# A minibinder at the surface of gamma-glutamylcyclotransferase

Our target was a bacterial gamma-glutamylcyclotransferase: MLYFAYGSNLNHFQMKKRCSGCKYIKKHYLKGYKLCFSHKTNQTIFGHANIVKDKSSKVNGALWNITKKDEKELDWYEGVDYDYYQKEYFKLNGKKVLFYIQNVYYLKKPNSTYLHTIIDGYKDCLLDINKLKKIISKYNINYKIKW

We began with this 70-residue minibinder: MPRHPSKEEVAEILRAYARQYERILAAEDFSEGDARALRESIQRLKDRAESDASPEELLRFMFEHYPDPN

The two are predicted to dock like this:
Amino acid sequence: MLYFAYGSNLNHFQMKKRCSGCKYIKKHYLKGYKLCFSHKTNQTIFGHANIVKDKSSKVNGALWNITKKDEKELDWYEGVDYDYYQKEYFKLNGKKVLFYIQNVYYLKKPNSTYLHTIIDGYKDCLLDINKLKKIISKYNINYKIKW
Amino acid sequence: MPRHPSKEEVAEILRAYARQYERILAAEDFSEGDARALRESIQRLKDRAESDASPEELLRFMFEHYPDPN
């Protein structure tokens, strides 16, 4: 089945560790969404990658082929049973593509380890790092970023 | 991770997150306010890991406050 990653699962080392049956396909742009960083609650200083509807924007990401076992592993990491992320689908050439979003959220900056995992994922997938820089510039980052 | 982890398995995950945040705090230059908030988060992770909470309560705490997902 097809899976669209836009956060830390862009990182090939992490994705292969989480999902033993996964196969990287290609980079992909999801139109009509905008990348942000958020948390389900307002009680943390850090958040995680999220996308929200925005007609004029697109999200840089990647397509993976995953097994049913891999989907179960992702559901756990995304906290689906604890309502941290929710599962959504879009159609690509008549096929469903899984992705994870937070429907209720507060904007929160990413921590340094998490952001650098994403930065390496952008490099792994050959995504335009300048798009990520622009999003991150909207947050008050208090650590040095190694681009 | 196991689908139905033991209390000790979840507690060790919370301890691992606390160690990760300790490394971040030690390696990086935070404002005094952010450093204080991060120290408080580290202490909450440690306290919760050693509490009488059930595995389910520990997992809910983990995903509500300190996950490393997507």

The binder's tail lay among target Tyr6, His48, Glu78 and Tyr85. Its third helix covered target Trp76 and Tyr82, while the loop after its first helix met target Phe46, Ser112, Asn142 and Tyr143. All structures here were predicted, and every verdict on binding was computed from them rather than measured. Each mutant was compared with the template, meaning the best design up to that point.

## The helices and their flanking loops

In the Leu38Lys/Glu56Arg mutant, predicted binding was far weaker than in the template. Binder Leu38 had rested against target Ile45, and binder Glu56 had hydrogen-bonded to target Tyr82. Long cationic side chains may have suited neither spot, but no reliable pose emerged to tell us.

After Glu28Lys/Asp34Asn/Leu59Ala, the complex was expected to form far less readily. The original residues had supplied a hydrogen bond to target Ser112, a salt bridge to target Lys109 and packing against target Tyr82, respectively. The mutant could not be placed with confidence, and any of these changes might have been responsible.

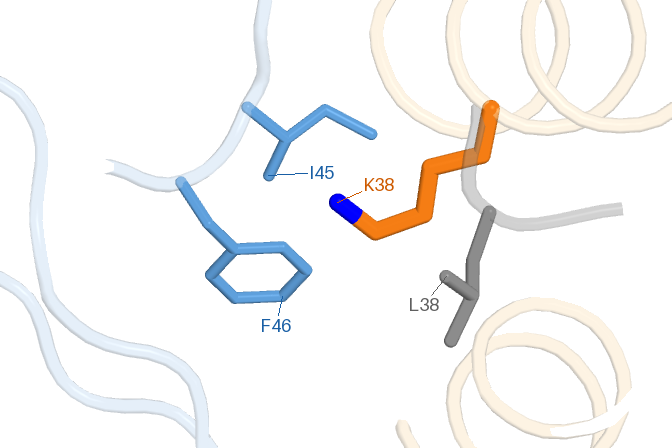
Leu38Lys is shown beside target Ile45 and Phe46, with the old side chain gray, the new one orange and target residues blue. In every panel, a dashed line is a polar contact in that particular model; the description keeps to bonds found in a majority of the models.



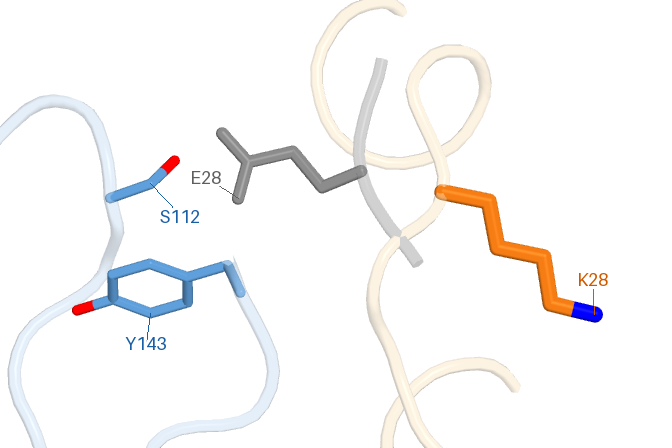
Glu28Lys is laid onto the earlier pose, beside target Ser112 and Tyr143.

Per the model, Asp29Pro/Asn70His probably boosted affinity, and it became the template. Binder Asp29 had only grazed target Asn142, whereas the proline made a backbone hydrogen bond to it, perhaps by stiffening the loop. Binder His70 gave up the asparagine's hydrogen bonds, including those to target Tyr6, Ser8 and Glu78. The loop's gain may have outweighed the tail's loss, though neither mutation was tested alone.

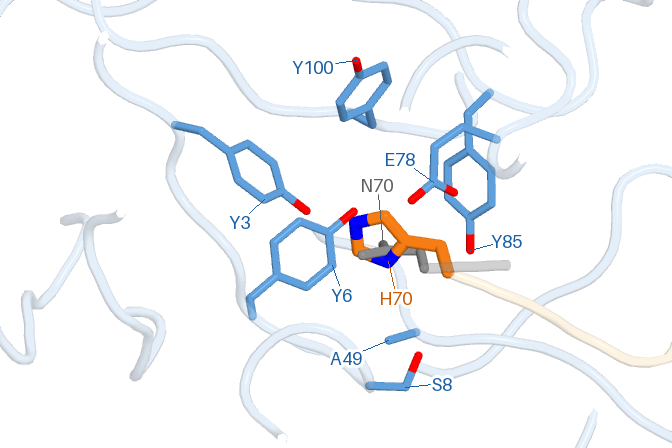
Asn70His is shown with target residues including Tyr6, Ser8, Glu78 and Tyr85.

With Phe30Leu, the binder's predicted hold loosened. The loop's phenylalanine had lain against target Ile45, Phe46 and Asn142; leucine scarcely reached the last of these, and binder Pro29 lost its hydrogen bond. This patch seemed to need the broad aromatic ring.

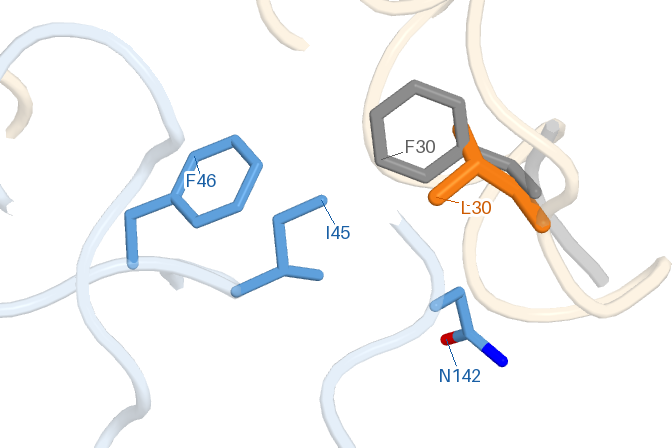
Phe30Leu is shown with target Ile45, Phe46 and Asn142.

The Phe30Gly/Leu38Tyr/Glu64Pro mutant was predicted to bind far less strongly. It removed that same ring, added bulk beside target Ile45, and put proline in the third helix where the backbone had bonded to target Thr41. Lost packing or a distorted helix were plausible causes, but there was no trustworthy pose to inspect.

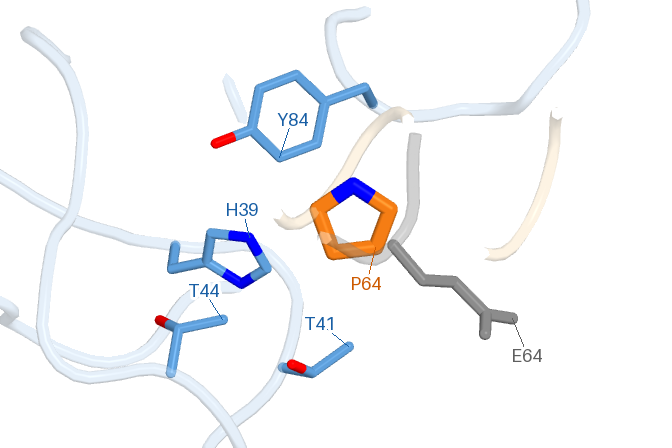
Glu64Pro is shown with target His39, Thr41, Thr44 and Tyr84.

In the Ile24Met mutant, modelled binding was stronger, and the mutation was carried forward. From the first helix, isoleucine had touched target Asn111. The longer, more flexible methionine kept that contact and also reached target Phe46, while binder Glu28 regained a hydrogen bond to target Ser112. Both gains may have helped.

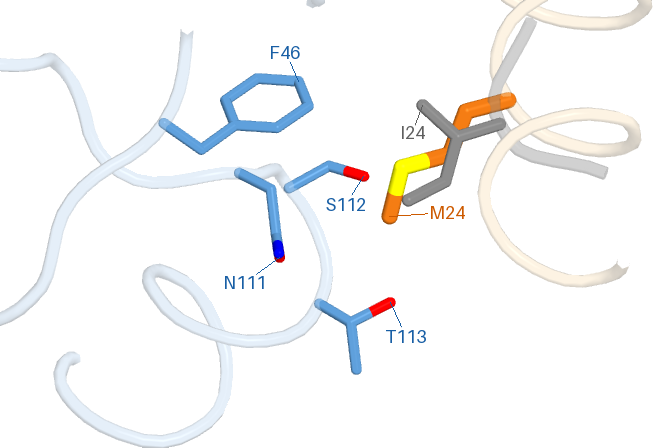
Ile24Met is shown with target Phe46, Asn111, Ser112 and Thr113.

After Ser41Asp, the complex was expected to form about as readily, so the template kept its serine. That second-helix residue had only brushed target Gln43. Aspartate hydrogen-bonded to the backbone of target Ile45, but the cost of stripping water from a carboxylate may have cancelled the benefit.

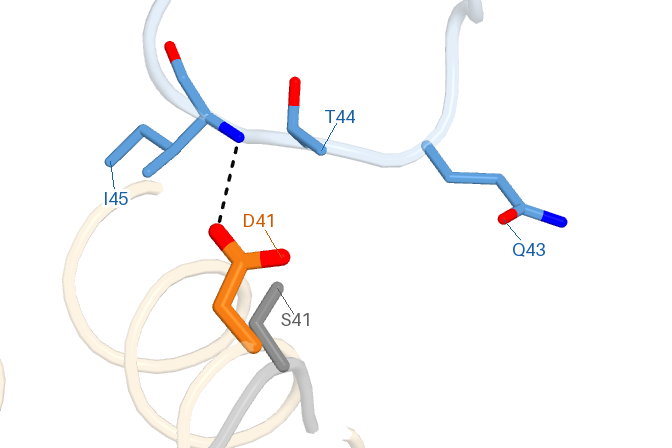
Ser41Asp is shown with target Gln43, Thr44 and Ile45.

## The loop facing target Asn142

Per the model, Glu28Asp probably lowered affinity. Glutamate had hydrogen-bonded to target Ser112 and Asn142, while aspartate retained only the packing against target Tyr143. The charge was the same, so the likely problem was reach: aspartate is one methylene shorter.

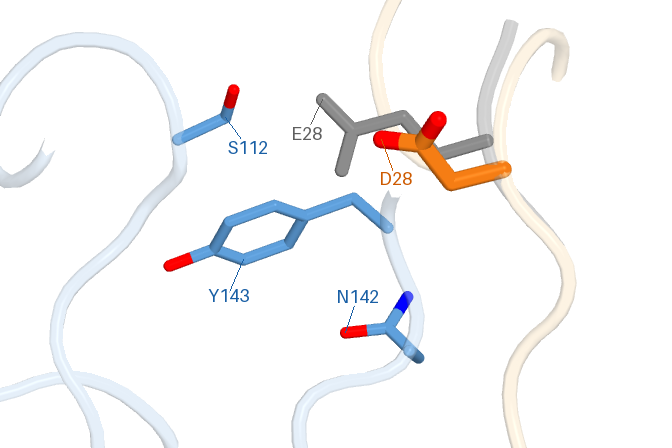
Glu28Asp is shown with target Ser112, Asn142 and Tyr143.

With Glu28Asp/Pro29Glu/His65Thr, the computed hold loosened greatly. The same hydrogen bonds disappeared, along with the one from binder Pro29 to target Asn142. Binder position 65 traded packing against target Gln43 for a backbone bond to target His39, apparently too little to compensate.

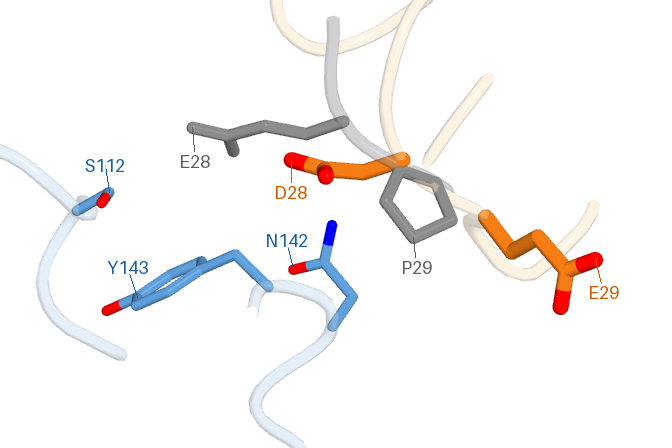
Glu28Asp and Pro29Glu are shown with target Ser112, Asn142 and Tyr143.

The Glu28Ile mutant was predicted to bind far less strongly. Isoleucine leaned on target Asn142, but its hydrocarbon side chain could not replace the glutamate's hydrogen bonds. Packing against target Tyr143 and the backbone bond from binder Pro29 went too. This position seemed to need both length and polarity.

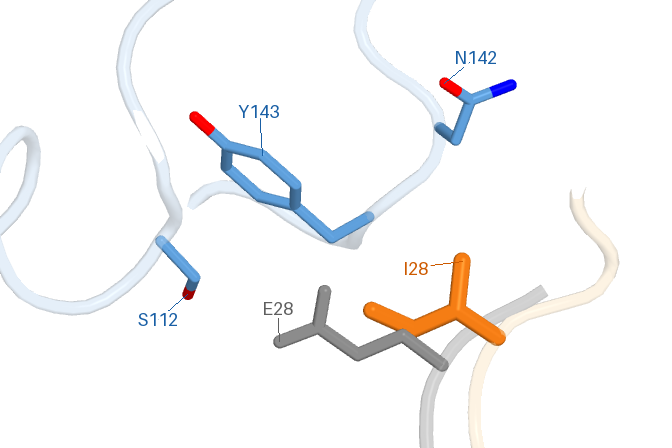
Glu28Ile is shown with target Ser112, Asn142 and Tyr143.

## The chain termini and the aromatic contacts

In the Arg3Met/His65Tyr/His70Gln mutant, predicted binding was far stronger, and it became the template. Binder Met3 exchanged arginine's hydrogen bond to the target Lys72 backbone for broader packing across target Lys72, Glu73 and Trp76. Binder Tyr65 spread over target Thr41, Gln43 and Thr44, where histidine had met only Gln43.

At the tail, binder His70 had made just a backbone bond to target Arg18. Glutamine settled against target Tyr6, Glu78 and Tyr85, hydrogen-bonding to target Tyr6 and the backbone of target Tyr100. All three positions gained contacts, so none could take sole credit.

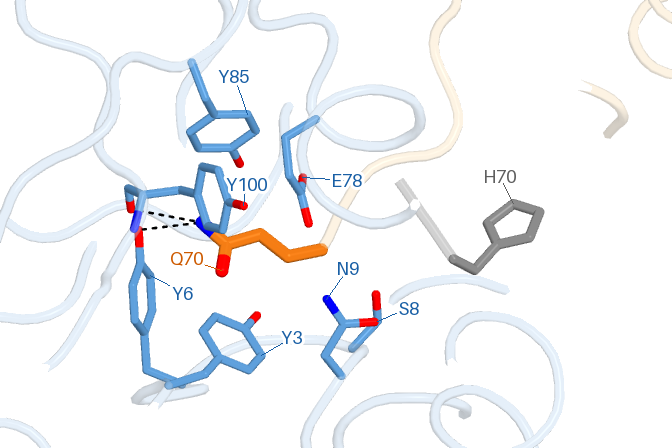
His70Gln is shown with the old binder laid onto the new pose, among target residues including Tyr6, Glu78, Tyr85 and Tyr100.

After Phe30Leu/Pro69Asp, the complex was expected to form far less readily. Leucine again lost the packing against target Phe46. Binder Pro69 had nestled among target His48, Glu78, Tyr84 and Tyr85, whereas aspartate merely skimmed target Arg18. A carboxylate was probably unwelcome among those rings and beside another acid.

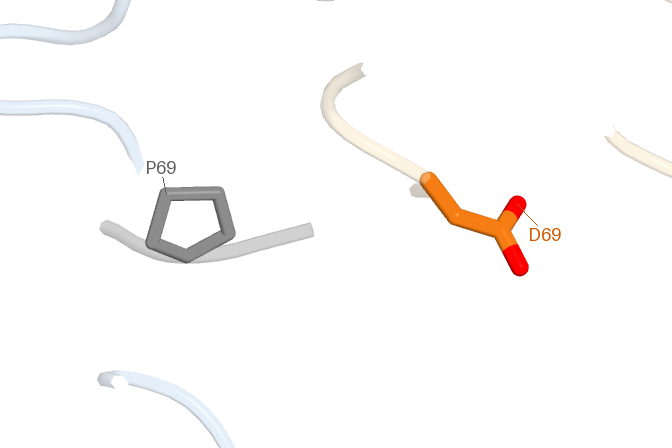
Pro69Asp is shown with the old binder laid onto the new pose and no target residue close enough to draw.

Per the model, Met3Phe/Tyr21Asp probably lowered affinity sharply. Binder Phe3 still met target Lys72 and Trp76, but no longer Glu73. In the first helix, binder Tyr21 had packed against target Phe46, and aspartate found no lasting partner. Losing that aromatic contact may have mattered, though the two effects were not separated.

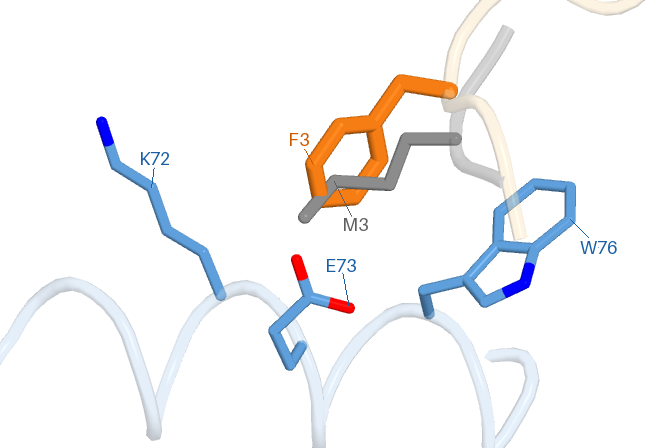
Met3Phe is shown with target Lys72, Glu73 and Trp76.

With Met1Val/Met3Ile, the modelled hold loosened. Both methionines had lain against target Trp76, and the first had made a backbone bond to target Tyr77. Valine kept no stable contact, and isoleucine hardly reached the tryptophan, suggesting that shorter, beta-branched side chains fitted this surface poorly.

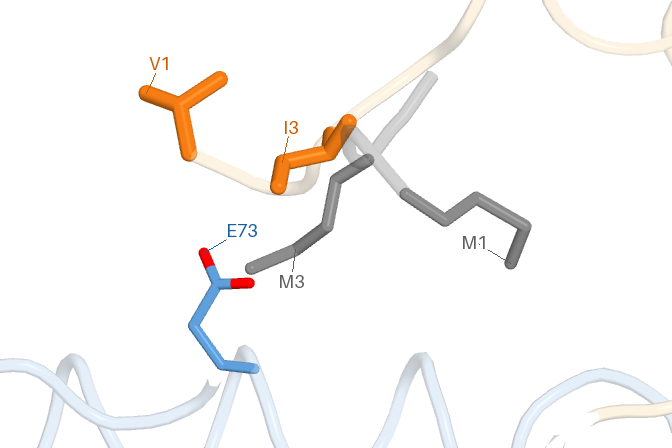
Met1Val and Met3Ile are shown near target Glu73, with the old binder laid onto the new pose.

## The helical bundle and its tail

The Ala27Gly mutant was predicted to bind less strongly. Neither residue made a persistent target contact, so direct interactions did not explain this, although binder Tyr66 lost its packing against target Thr44. Glycine may have destabilized the end of the first helix.

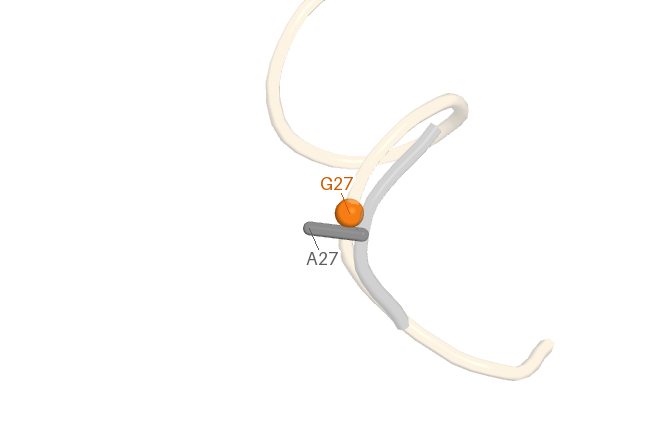
Ala27Gly is shown with no target residue close enough to draw.

After Gln20Val/Arg44Glu/Glu56Phe, the complex was expected to form far less readily. Binder Gln20 and Arg44 had been marginal contacts, but binder Glu56 had made a hydrogen bond to target Tyr82 that a phenyl ring could not supply. Without a dependable pose, the cause remained uncertain.

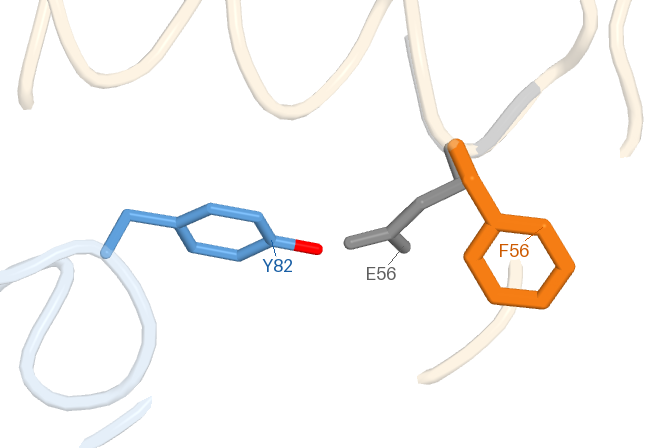
Glu56Phe is laid onto the earlier pose, beside target Tyr82.

Per the model, Arg60Asn/Pro69Ser probably lowered affinity a great deal. The shorter binder Asn60 lost most of arginine's contact with target Tyr82. Binder Ser69 gave up the proline's aromatic pocket and only grazed target Arg18 and Tyr77. Since serine is neutral, this hinted that proline's shape and rigidity mattered, though both of its replacements came with another mutation.

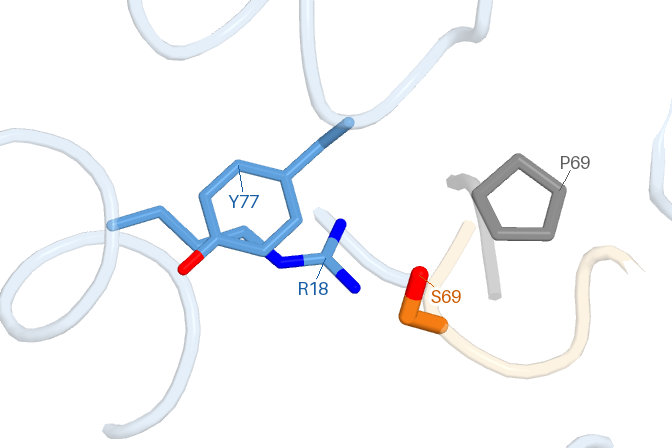
Pro69Ser is shown near target Arg18 and Tyr77, with the old binder laid onto the new pose.

## The whole interface

The best design combined Arg3Met/Ile24Met/Asp29Pro/His65Tyr/Asn70Gln and was predicted to bind far more strongly than the starting binder: MPMHPSKEEVAEILRAYARQYERMLAAEPFSEGDARALRESIQRLKDRAESDASPEELLRFMFEYYPDPQ

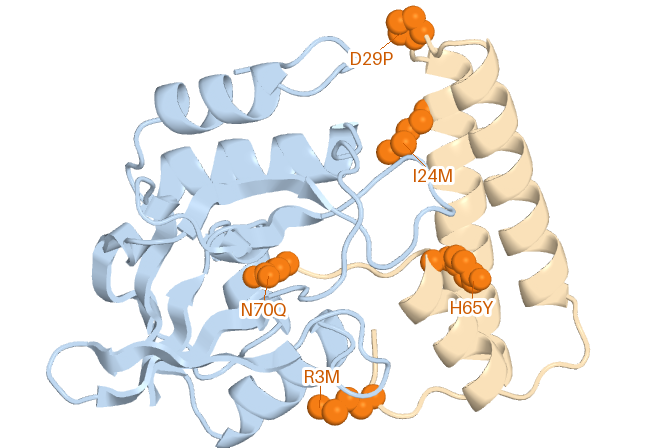
The final complex is shown with the target pale blue, the binder pale orange and side chains that differ from the start as orange spheres.

So what did this target want? The clearest evidence came from single mutations, where the predictions favored a flexible methionine at binder position 24, alanine over glycine at 27, a long hydrogen-bonding glutamate at 28 and an aromatic ring at 30.

Less directly, they favored binder methionines at 1 and 3 against target Trp76, tyrosines at 21 and 65, prolines at 29 and 69, and glutamine at 70 reaching target Tyr6. The best design also retained binder Asp34 against target Lys109, binder Leu38 against target Ile45, and binder Glu56, Leu59, Arg60 and Phe63 around target Tyr82. The predictions argued against shortening side chains that only just reached their partners, putting charges on hydrophobic contacts, and replacing hydrogen-bonding glutamates with nonpolar residues.